Substitutions in a nanobody against a Paenibacillus carrier domain

A phenylalanine on one of the target's helices was the most distinctive residue of this site, lying between an aspartate–serine pair and a stretch of leucines and valine. The target was a carrier domain-containing protein from Paenibacillus, possibly just one domain of it, and the binder was a 126-residue nanobody. All structures and effects on binding were computed, not measured in a laboratory.

Target sequence: MDESAVKETVIRSLEDVLEKKIPSIEECNLINEGLDSFKLLNLLVLLEEELNFEFEDHDLAPENFTTLAAFMNMLSKYNVDTS

Starting nanobody: EVQLQASGGGLVQAGGSLRLSCAASGRLPPYAIFAWFRQAPGKEREFVTAILLIVDFTSYTDSVKGRFTISRDNAKNTVYLEMNSLKPEDTAVYYCATMEVVREQGGKLEVSEEYWGQGTQVTVSS

This is the structural model for those sequences.
Amino acid sequence: MDESAVKETVIRSLEDVLEKKIPSIEECNLINEGLDSFKLLNLLVLLEEELNFEFEDHDLAPENFTTLAAFMNMLSKYNVDTS
Amino acid sequence: EVQLQASGGGLVQAGGSLRLSCAASGRLPPYAIFAWFRQAPGKEREFVTAILLIVDFTSYTDSVKGRFTISRDNAKNTVYLEMNSLKPEDTAVYYCATMEVVREQGGKLEVSEEYWGQGTQVTVSS
């Protein structure tokens, strides 16, 4: 599984739930870009389907969703699959 | 089925504090969101704050940021709204709500059911 492909999927999913392109997505604070409790729920469910895995409760901490880097670090534990 | 009991409203002077509670009975879904809304006389109901329980991820409308805090007590299936630095414009009936969602084909979520508590009146005098 290619980490770059996972990252592209995450970025696409973020832009989908936020309903906009985010040119600064590598550096931005996702909350400042509009991520809220409802959009985060939508994102989690979408990614479980797209990457064919289930999040474990202990990994779901709010700080993991403030930046793309934190999110990708949390995902690295799961060996997810984009195909 | 989920039933919600909101309590803790009352009359308080401007600058004061109140704590609202929303107790849930029944089984909560794994992806539960609890939210507080308020409705002032002559106005439409507006979003105040929400928490996505599984993440403890909180969201606030701009007018209450820094003054209101949503939190939960896992042991009691209860969500709280701590309101500090209250202003007369915070006067409203406050409602708690929880939402169940289902996954549609294609991964998008749709609200399948909304559960609302009865409101609790908050009055802030000057």
């Amino acid at each position: 599984m290619d980490e770059s492909a996972v990252k592209e999927t995450v970025i696409r999913s973020l832009e989908d739930v936020l309903e906009k392109k985010i040119p600064s997505i590598e550096e931005c604070n996702l909350i400042n870009e509009g991520l809220d409790s409802f959009k985060l729920l939508n994102l989690l469910v979408l990614l479980e389907e797209e990457l064919n895995f289930e999040f474990e409760d202990h990994d779901l901490a709010p700080e993991n969703f403030t930046t793309l880097a934190a999110f990708m670090n949390m995902l690295s534990k799961y060996n997810v699959d984009t195909s | 089925e989920v039933q919600l009991q909101a309590s803790g409203g009352g009359l308080v002077q401007a600058g004061g504090s109140l704590r609202l509670s929303c107790a849930a009975s029944g089984r909560l879904p794994p992806y539960a969101i609890f939210a507080w809304f308020r409705q002032a006389p002559g106005k439409e109901r507006e979003f105040v704050t929400a928490i996505l329980l599984i993440v403890d991820f909180t969201s606030y409308t701009d007018s209450v940021k820094g003054r209101f805090t949503i939190s939960r007590d896992n042991a009691k299936n209860t969500v709280y709204l701590e309101m500090n630095s209250l202003k007369p414009e915070d006067t409203a009936v406050y409602y708690c709500a929880t939402m169940e969602v289902v996954r549609e084909q294609g991964g998008k979520l749709e609200v399948s059911e909304e559960y609302w508590g009865q409101g609790t009146q908050v009055t802030v005098s000057s």

Numbering ran sequentially along each chain, without an antibody numbering scheme. The target's phenylalanine, Phe38, was initially met by binder Ile33, Ala50 and Met99. Of the three binding loops, CDR2 lay across target Leu40 and its neighbours, while CDR1 and CDR3 reached target Leu41 and Val45. Every substitution was made in the binder, and each trial was compared with the parent sequence, meaning the best design up to that point.

Trial 1. With p.Ile51Phe, p.Asp56Gly and p.Gly107Ser, the binder came out behind the parent sequence in predicted binding. In CDR2, positions 51 and 56 only grazed target Ser37 and Pro62, before and after. In CDR3, position 107 traded a faint contact with target Asn42 for one with Glu54. These marginal contacts did not explain the decline, and the variant was dropped.

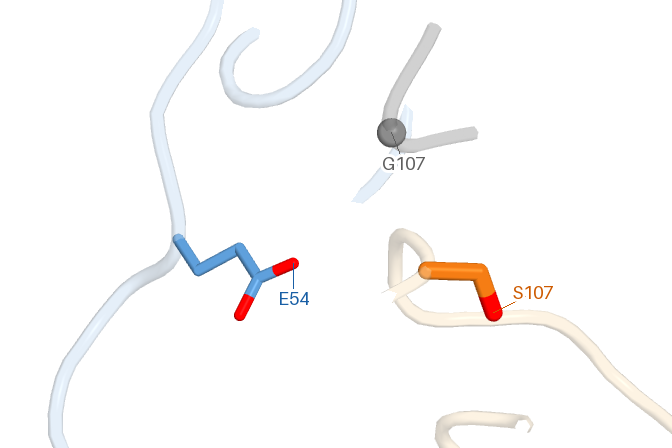
p.Gly107Ser near target Glu54, with the old binder laid onto the new pose; close-ups show old side chains in gray, new ones in orange and target residues in blue. Dashes in these pictures mark polar contacts in a single prediction; some don't hold up in repeat predictions, and the text doesn't count them.

Trial 2. The variant with p.Tyr31Leu, p.Ile51Trp and p.Leu52Met was predicted to bind worse and was discarded. Tyr31 in CDR1 had rested on target Leu41 and Val45 and hydrogen-bonded to Glu48; leucine, shorter and without a hydroxyl, held no lasting contact. Met52 kept target Leu40 and Leu41 but lost Ser37, and Trp51 remained peripheral. Losing the tyrosine plausibly outweighed new framework contacts with target Phe38.

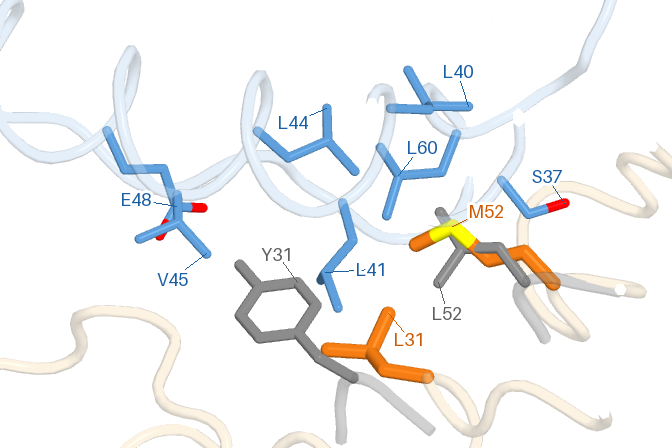
p.Leu52Met and p.Tyr31Leu with target Leu40, Leu41, Val45 and Glu48.

Trial 3. Together, p.Asp56Asn, p.Lys108Arg and p.Leu109Tyr were predicted to leave complex formation unaffected. Asn56 brushed target Pro62 as aspartate had, and neither basic residue at CDR3 position 108 engaged the target steadily. Tyr109 lay against target Asn42 just as leucine had, so the ring found no new partner. The parent sequence stayed.

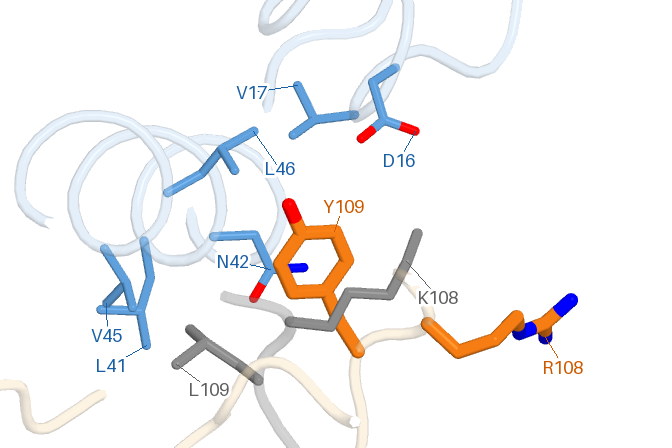
p.Leu109Tyr and p.Lys108Arg near target Asn42, Val45 and Leu46.

Trial 4. The sequence containing p.Phe57Met, p.Arg103Tyr and p.Leu109His bound far more loosely in the prediction and was set aside. Phe57 in CDR2 had nestled among target Ile31, Leu35, Asp36, Ser37, Leu40 and Pro62, with a backbone hydrogen bond to Ser37. Flexible methionine lost Pro62 and that bond. In CDR3, Tyr103 met target Leu46 instead of Val45, and His109 added a hydrogen bond to Asn42. Removal of the ring was a plausible cause, though not isolated.

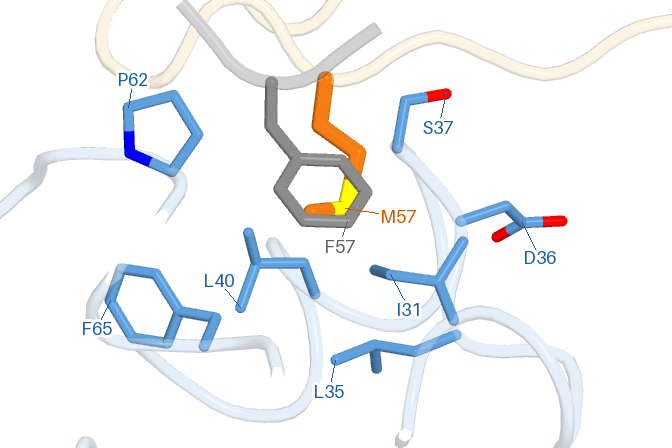
p.Phe57Met among target Ile31, Leu35, Ser37, Leu40 and Pro62.

Trial 5. The likely effect of p.Ile51Leu and p.Gly107Ser, as modelled, was that binding became neither stronger nor weaker. Leu51 still only skimmed target Ser37, while Ser107 brushed Asp16 in place of Asn42. Framework Phe47 gained contact with target Phe38, to no evident benefit. Both substituted positions appeared peripheral, and neither change was kept.

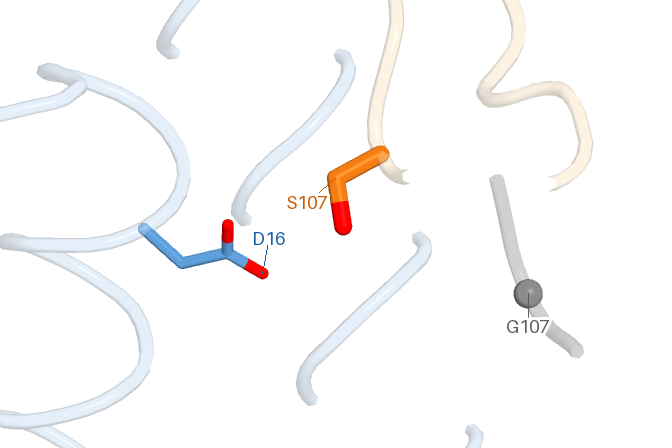
p.Gly107Ser near target Asp16, with the old binder laid onto the new pose.

Trial 6. For p.Ala32Thr, the model indicated improved binding to the target. Neither alanine nor threonine at this CDR1 position held a contact, but neighbouring Tyr31 now also leaned on target Glu48, and framework Phe47 on target Phe38. The branched threonine may have helped indirectly by adjusting the loop's shape. This variant became the parent sequence.

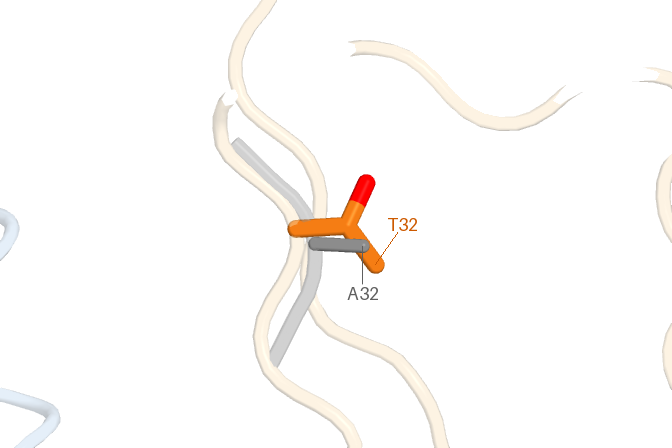
p.Ala32Thr, with no target residue close enough to draw.

Trial 7. Combining p.Ile33Trp, p.Phe57Glu and p.Val101Tyr put the binder far behind the parent sequence in predicted binding, with no reliable placement on the target. Ile33 in CDR1 had touched target Ser37, Phe38 and Leu41, and Val101 in CDR3 had touched Leu41. Large rings might have crowded that surface, while glutamate replaced Phe57 in a mostly nonpolar niche near target Asp36. Any of these could have been responsible, and none was retained.

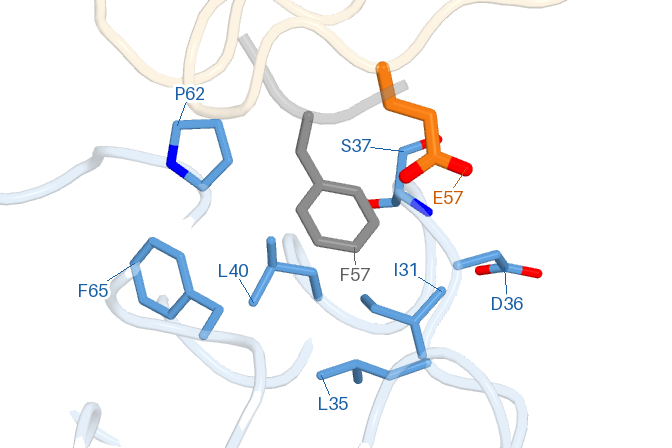
p.Phe57Glu with target Ile31, Leu35, Asp36, Leu40 and Pro62.

Trial 8. The variant with p.Leu52Asp, p.Arg103Gln and p.Leu109Pro was expected to bind far worse and was rejected. Asp52 kept target Leu41 but lost Leu40, putting a charge against a hydrophobic surface. In the current parent, Arg103 formed salt bridges with target Glu48 and Glu54; neutral glutamine gave these up and hydrogen-bonded to Glu49. Pro109 kept target Val45, exchanging Glu48 for Asn42 and Leu46. Both the new charge and the lost bridges were plausible costs.

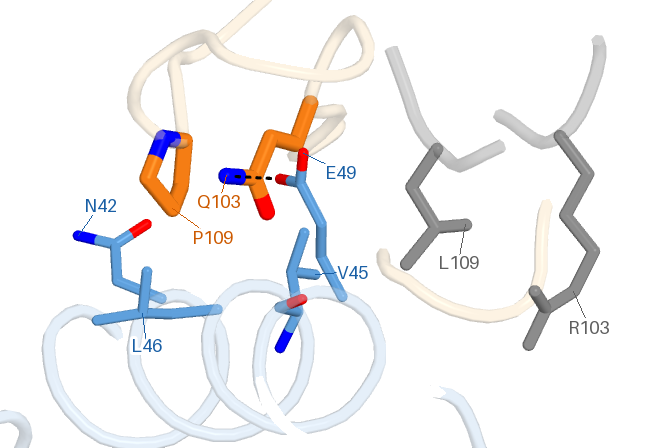
p.Arg103Gln and p.Leu109Pro near target Val45, Leu46 and Glu49, with the old binder laid onto the new pose.

Trial 9. p.Gln105Glu likely made no difference to modelled complex formation. This CDR3 position had no persistent target contact in either form, so the added negative charge presumably faced solvent. Binder Tyr31 stopped packing against target Glu48 without a clear penalty. The parent sequence was unchanged.

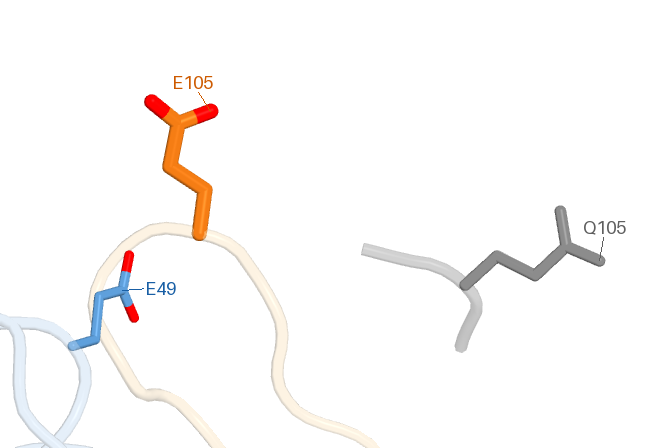
p.Gln105Glu near target Glu49, with the old binder laid onto the new pose.

Trial 10. The sequence containing p.Leu52Phe and p.Ile54Gly was modelled as binding far more loosely and was dropped. Phe52 added target Ser37 and Leu44 to Leu40 and Leu41, but glycine gave up the packing of Ile54 against target Asp57 and Leu60. Binder Val55 also lost target Pro62, and binder Phe57 lost its hydrogen bond to Ser37. Extra bulk at one position and a gap at the other may have unseated CDR2.

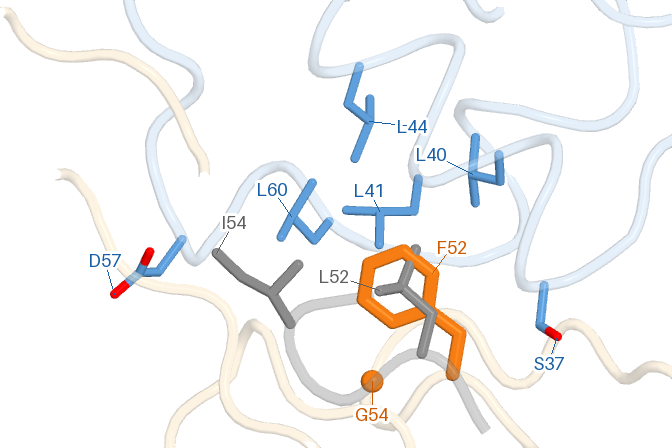
p.Leu52Phe and p.Ile54Gly with target Leu40, Leu41, Leu44, Asp57 and Leu60.

Trial 11. The expected effect of p.Ile54Arg and p.Leu109Pro was binding of about the same strength. Arg54 still lay against target Leu60, formed a salt bridge with target Asp57 and hydrogen-bonded to the backbone of target Phe55. Its long aliphatic stem apparently stood in for isoleucine. Pro109 kept target Val45 and exchanged Glu48 for Leu46, and its tolerance here suggested that it had not driven the loss in trial 8. Neither substitution was carried forward.

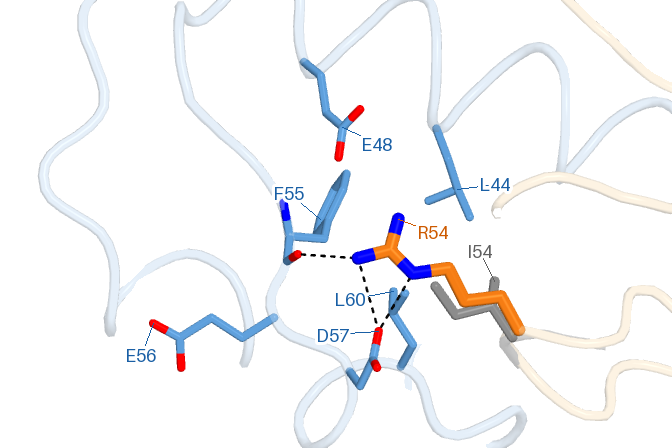
p.Ile54Arg with target Phe55, Asp57 and Leu60.

Trial 12. For p.Val55Lys, the model indicated greatly impaired binding and produced no trustworthy complex. Val55 in CDR2 had filled a hydrophobic pocket lined by target Leu40, Leu60, Ala61, Pro62 and Phe65. Lysine was probably too long, and its charge too costly to bury there. The loss belonged to this substitution alone, and valine stayed.

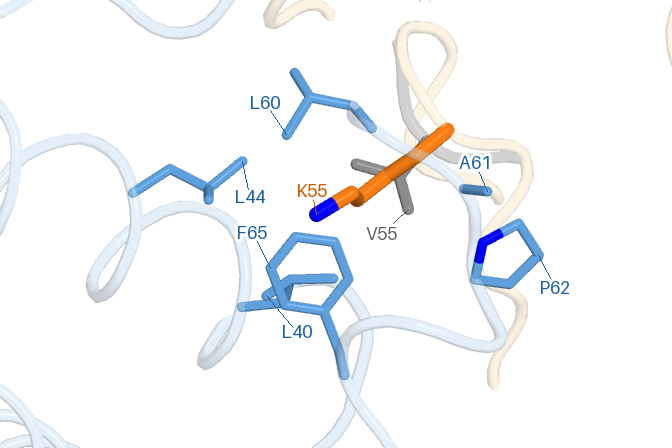
p.Val55Lys near target Leu40, Leu60, Pro62 and Phe65, with the variant laid onto the earlier design's pose.

Trial 13. With p.Ile33Val and p.Glu110Trp, the binder came out ahead of the parent sequence in predicted binding. The smaller Val33 preserved contact with target Ser37, Phe38 and Leu41. Glu110 in CDR3 had lacked a steady partner, whereas tryptophan lay on target Val45. Covering that nonpolar residue and removing a negative charge near an acidic surface could both have helped, although Val33 may have contributed too. Both substitutions entered the parent sequence.

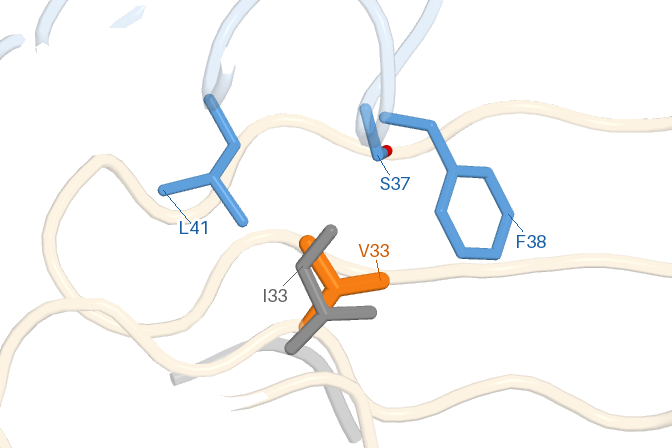
p.Ile33Val with target Ser37, Phe38 and Leu41.

Trial 14. The variant with p.Pro30Arg, p.Met99Phe and p.Glu113Arg was predicted to bind better and became the parent sequence. Pro30 in CDR1 had made no lasting contact, but arginine bridged target Glu48 and Asp57 and hydrogen-bonded to the backbone of target Phe55. Phe99 in CDR3 set its ring against target Phe38 while giving up Leu41. Position 113 stayed off the interface, though its charge reversal may have suited the acidic target. The individual contributions remained unresolved.

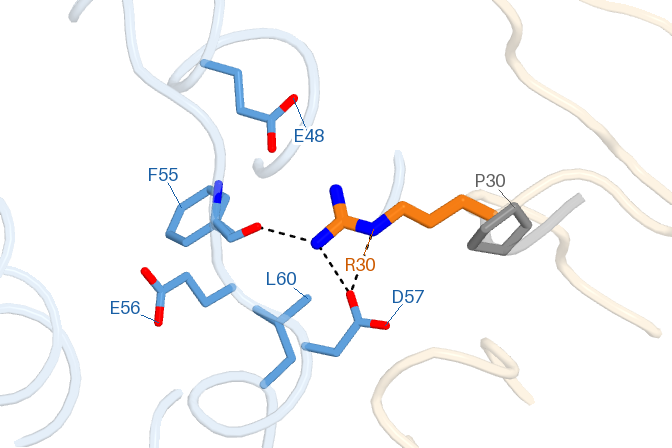
p.Pro30Arg with target Glu48, Phe55 and Asp57.

Trial 15. Together, p.Ile51Leu, p.Leu52Arg and p.Val55Ala were predicted to disfavor complex formation severely, and the binder could not be placed with confidence. Leu51 had been tolerated in trial 5, which pointed toward the other changes. Arginine would have brought charge to target Leu40 and Leu41, and alanine would have underfilled the pocket by target Leu60 and Phe65. The variant was discarded.

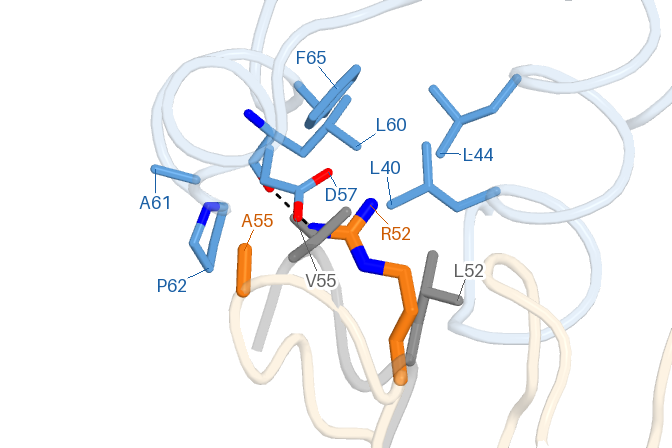
p.Val55Ala and p.Leu52Arg with target Leu40, Leu44, Leu60 and Phe65.

Trial 16. The sequence containing p.Asp56Glu bound with essentially unchanged predicted tightness. The longer side chain kept its charge and still only grazed target Pro62. Despite lying between the well-packed binder Val55 and Phe57, it presumably pointed away from the target. Aspartate was retained.

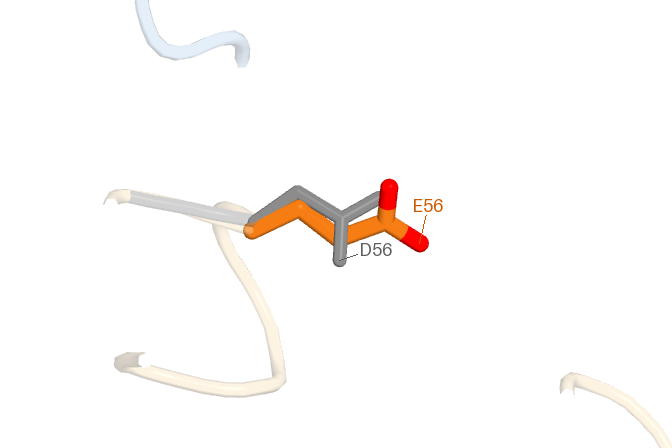
p.Asp56Glu, with no target residue close enough to draw.

Trial 17. The predicted effect of p.Ile51Phe, p.Leu52Phe and p.Ser59Tyr was much weaker binding, and no credible complex emerged. Ser59 had sat against target Asp36 and hydrogen-bonded to both the backbone and side chain of Ser37, a close fit that tyrosine could hardly copy. Rings at positions 51 and 52, each seen in earlier setbacks, may have added crowding. The parent sequence stood.

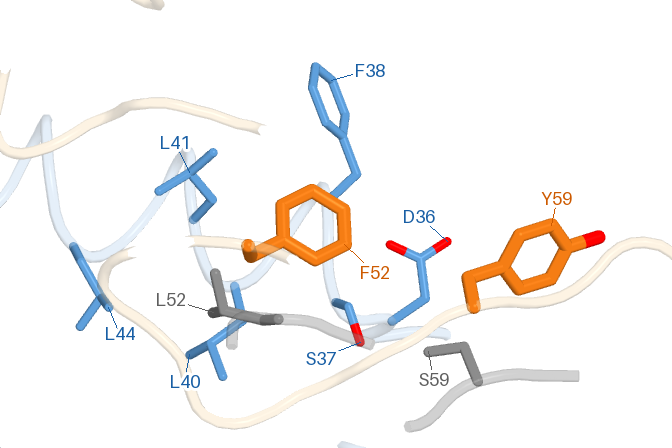
p.Leu52Phe and p.Ser59Tyr with target Asp36, Ser37, Phe38, Leu40 and Leu41.

Trial 18. For p.Phe57Ile and p.Thr58Asn, the model indicated impaired binding. Ile57 kept target Leu40, Pro62 and the backbone hydrogen bond to Ser37, but no longer reached Ile31, Leu35 or Asp36. Position 58 merely brushed target Ser37 in both forms. Hydrophobicity without the ring's breadth therefore seemed insufficient, and the variant was dropped.

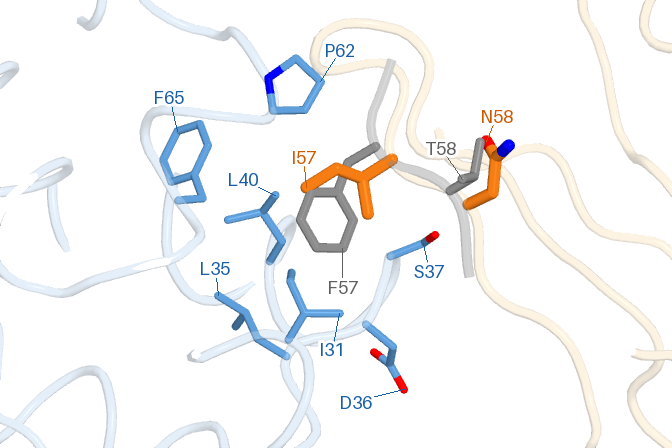
p.Phe57Ile and p.Thr58Asn with target Ile31, Leu35, Ser37, Leu40 and Pro62.

The best design was that of trial 14, carrying p.Pro30Arg, p.Ala32Thr, p.Ile33Val, p.Met99Phe, p.Glu110Trp and p.Glu113Arg. It was predicted to bind far better than the start, through a confidently modelled interface.

Final nanobody: EVQLQASGGGLVQAGGSLRLSCAASGRLPRYTVFAWFRQAPGKEREFVTAILLIVDFTSYTDSVKGRFTISRDNAKNTVYLEMNSLKPEDTAVYYCATFEVVREQGGKLWVSREYWGQGTQVTVSS

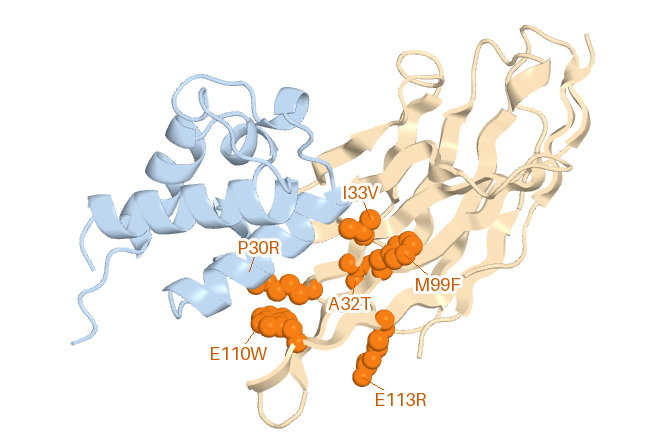
The whole final complex, with the target pale blue, the binder pale orange and side chains that differ from the start as orange spheres.

The predictions favored an intact CDR2 core: leucine at 52 on target Leu40 and Leu41, a compact hydrophobic residue at 55 in the adjoining pocket, an aromatic ring at 57 reaching target Ile31 and Leu35, and a small hydrogen-bonding residue at 59 beside target Ser37. Position 54 accepted isoleucine or arginine against target Leu60. Of these preferences, only that at 55 was tested by a lone substitution.

Around the core, the predictions favored surrounding target Phe38 with binder Val33, Phe47, Ala50 and Phe99, and covering target Val45 with Tyr31, Val101 and Trp110. Thr32 appeared to help indirectly, while Arg30 suited the acidic rim at target Glu48 and Asp57. The predictions argued against charge at binder positions 52, 55 and 57, large rings at 33, 52 and 59, and shrinking Tyr31, Ile54, Val55 or Phe57.